# Reviewing nanobody swaps against a PIN domain nuclease

A proline in a loop stood out from the otherwise mostly helical site on the target, a PIN domain nuclease from Rhodopirellula bahusiensis. All structures and binding outcomes described here were computed predictions, not measurements.

Target sequence: MQVLCDTNILVRLANPGDPKHDLTLNALARLSKDGHKRVLVPQCLYEYHVVVTRPVQDNGLGLSGTRAIADIDQLIAINHLMDDEPGIFQKWKSTVGQFKVIGKQAHDARLVAAMDHHGLTCLLTFNDKHFKRFTHLRIVTPDDVVNGGLSGKEK

Starting nanobody: QVQLVESGGRLVQTGGSLRLSCAASGDLFSIFPMGWFRQAPGKEREFVAAILFLGGGTYYADSVAGRFTISRDNAKNTVALQMNSLKPEDTAIYYCAAGKSYKNIGNADYWGQGTQVTVSS

Residues were numbered sequentially along each chain, without an antibody numbering scheme. Every swap was made in the binder, within its three binding loops, CDR1 to CDR3. Each mutant was built from and compared with the reference, meaning the best design at that point.

## 1. I31V

The CDR1 swap I31V left predicted binding about the same, and it was not kept. Valine, one carbon smaller than isoleucine, still rested against target L28, while binder S30 gained a hydrogen bond to target R38. Either branched side chain seemed to suit this hydrophobic spot.

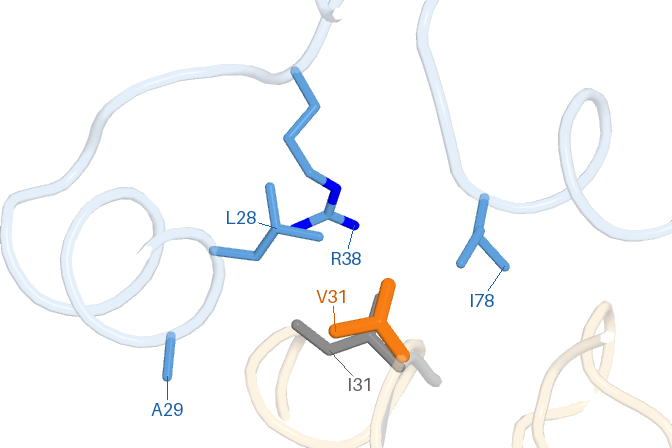
I31V beside target L28, A29, R38 and I78, with the old side chain gray, the new one orange and target residues blue. These views use one predicted model apiece and draw its polar contacts as dashes; a bond that most other predictions lack is treated as absent in the text.

## 2. S30L and G56R

Pairing S30L in CDR1 with G56R in CDR2 made little difference to predicted binding, so the reference stood. Leucine met target I78 as serine had. G56 had only grazed target R67 and D71, whereas arginine reached target L63 and hydrogen-bonded to the backbone of target G62. Binder D27 gained a salt bridge to target R38, and framework residue N74 lost contact with target Q74. The added contacts brought no net advantage.

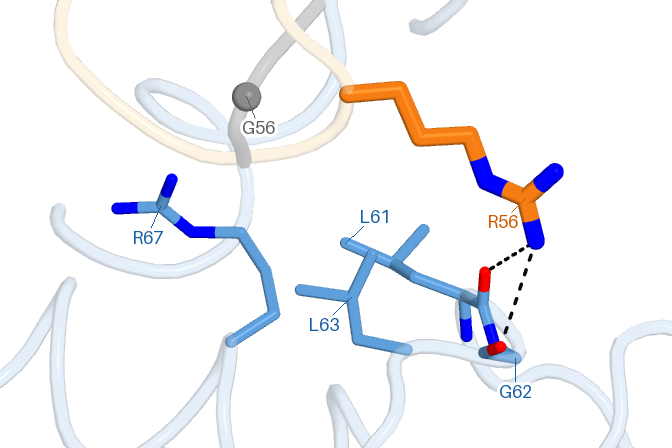
G56R with target L61, G62, L63 and R67.

## 3. F32T

Predicted binding was weaker with F32T in CDR1, and the swap was dropped. The phenylalanine had lain against target A29, but the mutant could not be placed reliably on the target. A short, polar threonine probably could not cover the helix surface as the ring had.

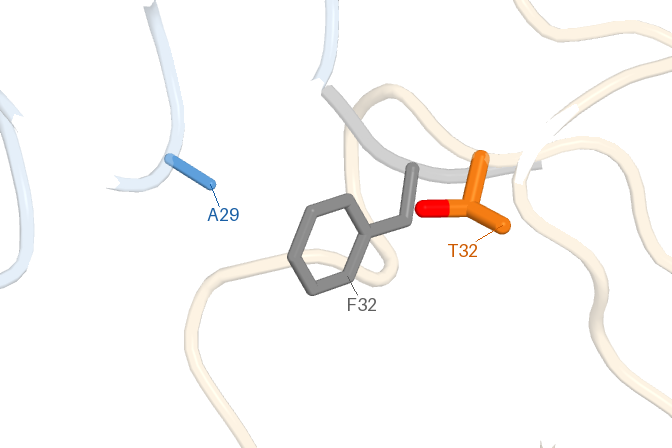
F32T with target A29.

## 4. L54N and G56E

The CDR2 swaps L54N and G56E weakened predicted binding and were discarded. Binder L54 had nestled among target L13, A14, Y48, D71 and L75, and the mutant had no dependable bound arrangement. Asparagine may have suited that largely hydrophobic patch poorly, or glutamate may have been repelled by target D71. Their effects were not separated.

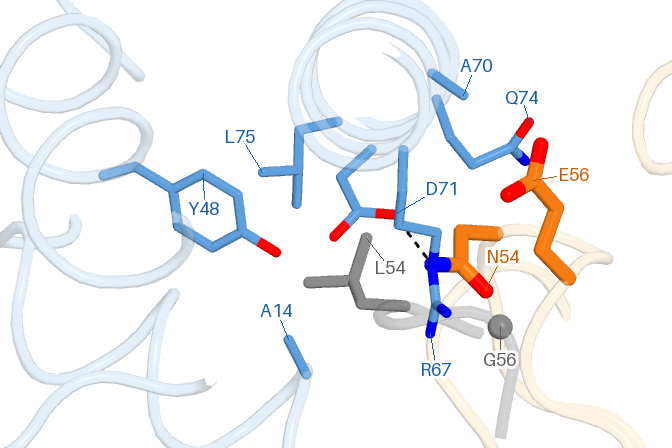
L54N and G56E with target A14, Y48, R67, A70, D71, Q74 and L75.

## 5. F53D and G55R

With F53D and G55R in CDR2, predicted binding was weaker, and neither was retained. Binder F53 had contacted target L13, Q74, L75 and I78, while the G55 backbone hydrogen-bonded to target D71. The mutant's placement was uncertain. Burying aspartate among hydrophobic side chains would probably have been costly, and arginine may have lacked room where glycine had approached closely.

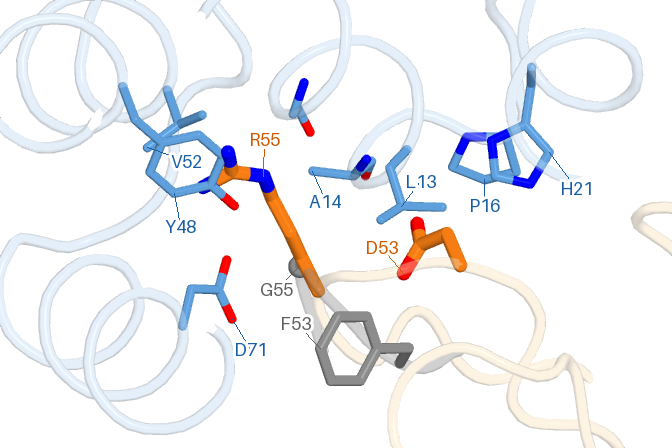
G55R and F53D, with the mutant laid onto the earlier design's pose, among target L10, L13, A14, P16, H21, Y48, V52 and D71.

## 6. L54F and S101A

The mutant carrying L54F in CDR2 and S101A in CDR3 was predicted to bind more weakly and was set aside. It yielded no trustworthy pose. Phenylalanine preserved hydrophobic character but may have been too bulky for leucine's place by target L13 and L75. Alanine also removed the hydroxyl of S101, which had hydrogen-bonded to target D22, so either swap could have been responsible.

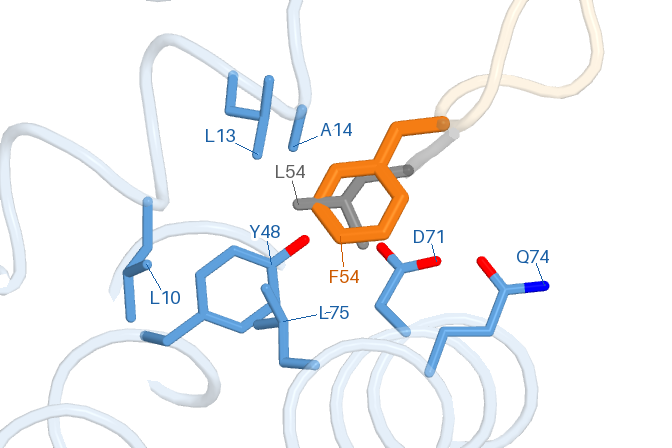
L54F with target L10, L13, A14, Y48, D71, Q74 and L75.

## 7. Y59D and Y102R

Y59D in CDR2 and Y102R in CDR3 left predicted binding essentially unchanged and were not adopted. Binder Y102 had leaned on target P16 and Y59 had brushed it, but neither replacement made a consistent contact. Binder F53 also lost target L13 and L75, and binder N74 lost target Q74. The tyrosines appeared dispensable, although the contacts did not explain why the other losses were tolerated.

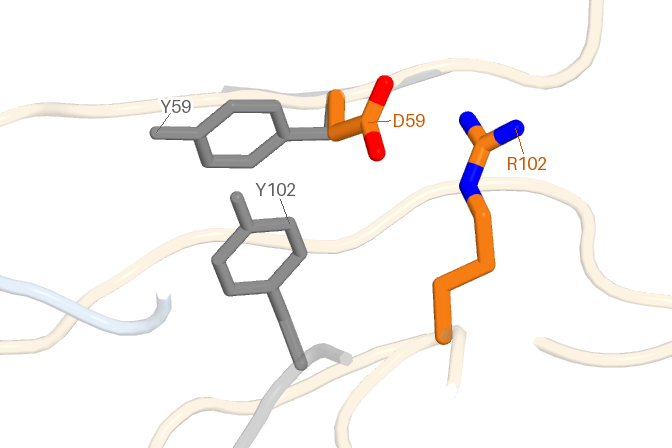
Y102R and Y59D, with the old binder laid onto the new pose and no target residue near enough to draw.

## 8. F53W and L54G

Combining F53W and L54G in CDR2 gave weaker predicted binding, and the starting design remained the reference. Both original side chains had touched target L13 and L75, and the mutant could not be positioned with confidence. Glycine may have left a gap that a larger neighbouring ring could not fill, or tryptophan itself may have fitted poorly.

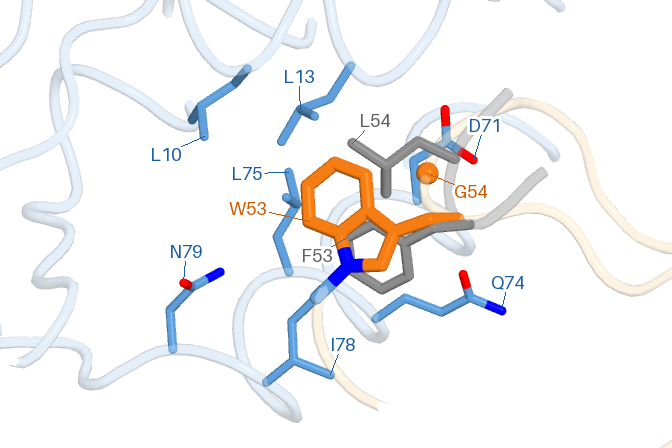
F53W and L54G with target L10, L13, D71, Q74, L75, I78 and N79.

## 9. G99W and Y102A

The CDR3 swaps G99W and Y102A made predicted binding stronger, and this mutant became the reference. Alanine kept tyrosine's contact with target P16 and added a hydrogen bond from its backbone to target D22. Position 99 made no consistent target contact before or after. The smaller residue at 102 may have let the backbone approach, or tryptophan may have shaped the loop; neither was tested alone.

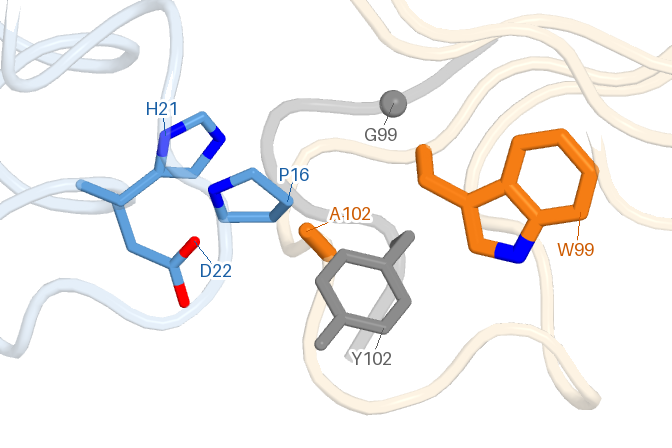
Y102A and G99W with target P16, H21 and D22.

## 10. I31F and S101R

I31F in CDR1 with S101R in CDR3 weakened predicted binding, and both were dropped. Binder I31 had touched target L25 and L28, while phenylalanine spread across target L13, L28, R38 and I78. However, arginine only skimmed target D22, where serine had made a hydrogen bond, and binder F53 lost target Q74. Despite its complementary charge, arginine was perhaps too long to reproduce serine's geometry.

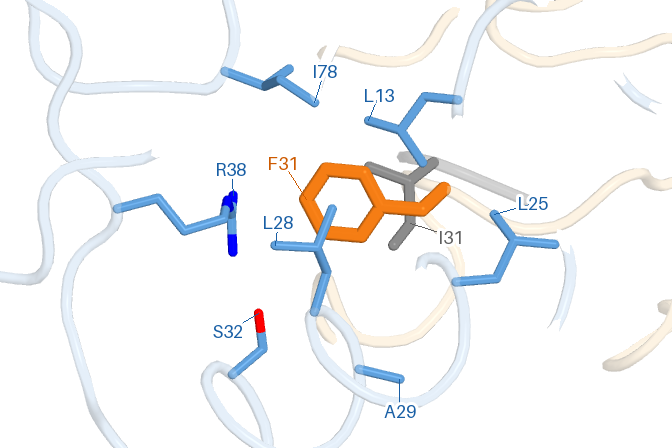
I31F with target L13, L25, L28, A29, S32, R38 and I78.

## 11. L28I and L52M

After L28I in CDR1 and L52M in CDR2, predicted binding was stronger, and both entered the reference. The binder's leucine at 28 had touched target A29, and isoleucine reached target S32 as well. Methionine preserved the contact with target P16, while binder K103 gained a hydrogen bond to the backbone of target D18. These conservative swaps may have refined the fit, though their separate shares were unknown.

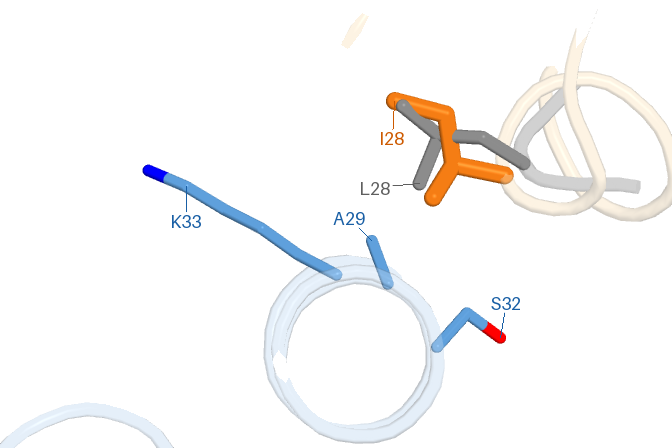
L28I with target A29, S32 and K33.

## 12. D27Y and I31V

The CDR1 pair D27Y and I31V strengthened predicted binding and was carried forward. Position 27 gave up a salt bridge to target R38, and tyrosine settled against target S32 and K33. Valine retained isoleucine's contacts with target L25, L28 and A29 and added L13.

Binder S30 left target I78 and hydrogen-bonded to target R38 through both backbone and side chain, while binder F29 took up I78. Binder F53 and L54 lost target L75 and Y48, respectively. Since I31V alone had been neutral, tyrosine or the combination probably mattered, although that earlier test used a different reference.

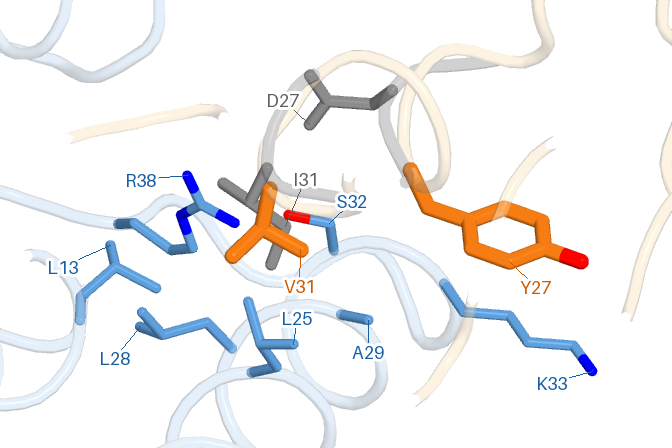
I31V and D27Y with target L13, L25, L28, A29, S32, K33 and R38.

## 13. F53Q and K100L

F53Q in CDR2 and K100L in CDR3 made predicted binding far weaker and were rejected. The F53 ring had covered target L13, Q74 and I78, and the K100 backbone had hydrogen-bonded to target N26. No reliable complex emerged for the mutant. Because a backbone bond can survive a side-chain swap, replacing the ring with a polar amide seemed the likelier cause.

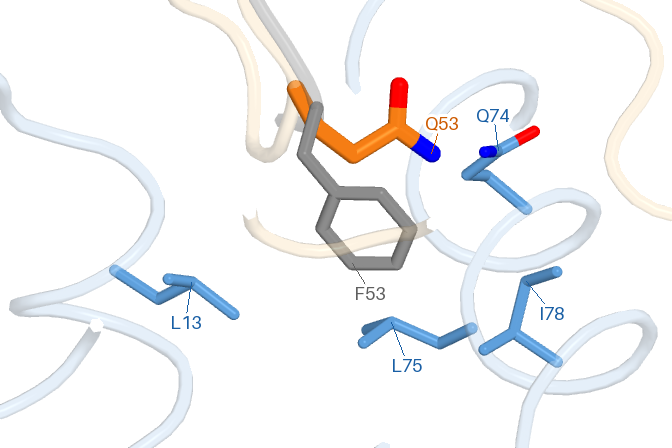
F53Q, with the mutant laid onto the earlier design's pose, beside target L13, Q74, L75 and I78.

## 14. F32S and G55L

The mutant with F32S in CDR1 and G55L in CDR2 had much weaker predicted binding and went no further. Binder F32 had spanned target L25, N26 and A29, and the G55 backbone had bonded to target D71. Where the mutant sat was unclear. Serine probably lost coverage of the helix, as threonine may have earlier, and leucine could have crowded the backbone's approach at 55.

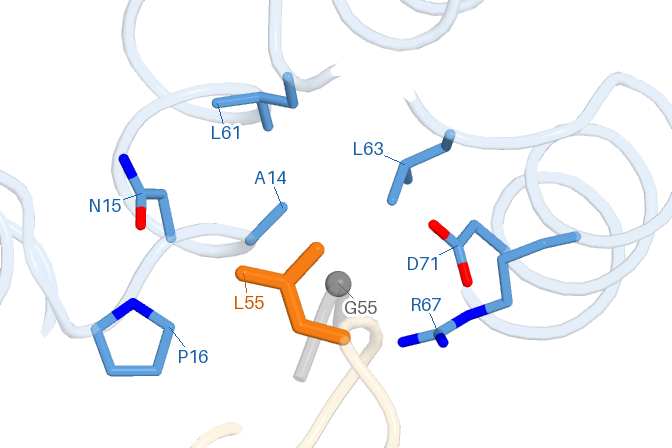
G55L with target A14, N15, P16, L61, L63, R67 and D71.

## 15. G57I and K100L

With G57I in CDR2 and K100L in CDR3, predicted binding weakened, so the reference held. Isoleucine reached target P16, where glycine had made no consistent contact, and L100 kept the backbone bond to target N26. Binder F53 regained target L75. In CDR1, however, F29 lost target I78, V31 lost target L13 and S30 lost its backbone bond to target R38. Those losses may have outweighed the gains. That a pose survived with K100L also pointed toward F53Q as the larger problem in mutant 13.

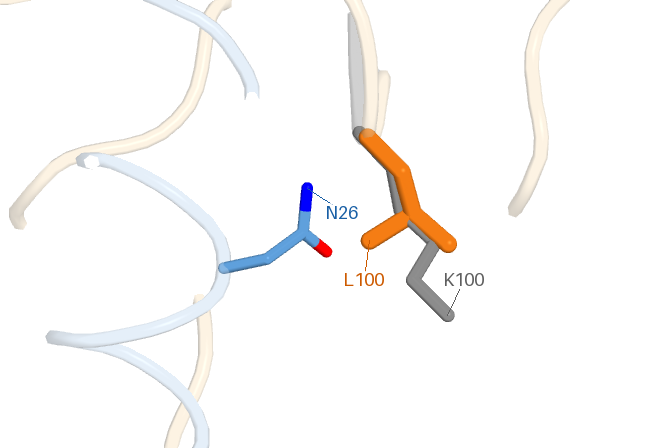
K100L with target N26.

## 16. G56P

G56P in CDR2 produced stronger predicted binding and joined the reference. Glycine had made only glancing contact with target R67, whereas proline sat against target P16, and the neighbouring G55 backbone gained a hydrogen bond to target R67. As the only swap, proline accounted for the gain, plausibly by adding nonpolar contact and holding the loop in a suitable shape.

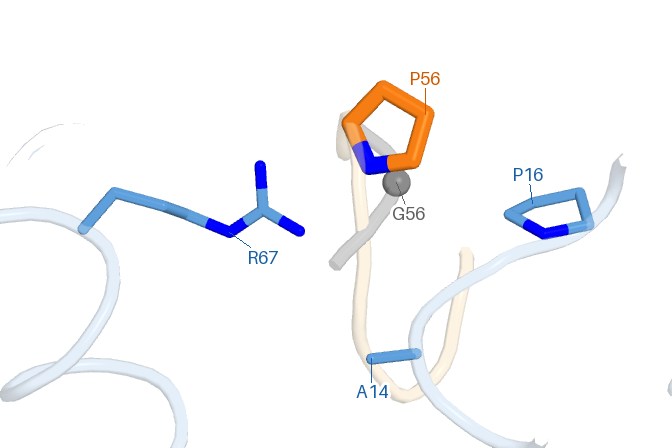
G56P with target A14, P16 and R67.

## The resulting design

Mutant 16 was the best overall, with far stronger predicted binding than the start. It carried D27Y, L28I, I31V, L52M, G56P, G99W and Y102A, and its interface was modelled with moderate confidence.

Final sequence: QVQLVESGGRLVQTGGSLRLSCAASGYIFSVFPMGWFRQAPGKEREFVAAIMFLGPGTYYADSVAGRFTISRDNAKNTVALQMNSLKPEDTAIYYCAAWKSAKNIGNADYWGQGTQVTVSS

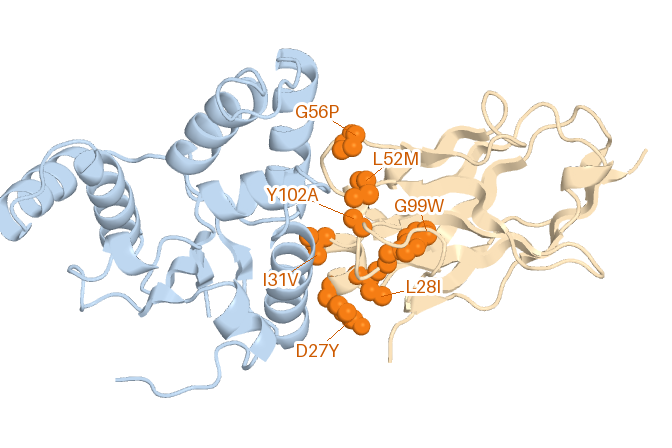
The whole final complex, with the target pale blue, the binder pale orange and side chains that differ from the start as orange spheres.

## What this target wanted from a binder

The predictions favored a hydrophobic centre. In CDR2, F53 and L54 together covered target L13, A14, L75 and I78, while in CDR1, V31 and the F32 ring covered target L25, L28 and A29. Methionine at 52 and proline at 56 met target P16, with glycine retained at 55.

Around that centre, the favored design placed Y27 against target S32 and K33 and used serines at 30 and 101 to hydrogen-bond with target R38 and D22. The backbones of binder K100 and a small A102 bonded to target N26 and D22.

The predictions disfavored a small polar residue at 32. On the less certain evidence of paired swaps, they also argued against polar residues at 53 or 54, large size changes at 54, and bulky side chains at 31, 55 or 101. Added contacts alone did not ensure stronger predicted binding; every favored mutant preserved F32, F53, L54, G55 and S101 while adjusting the residues around them.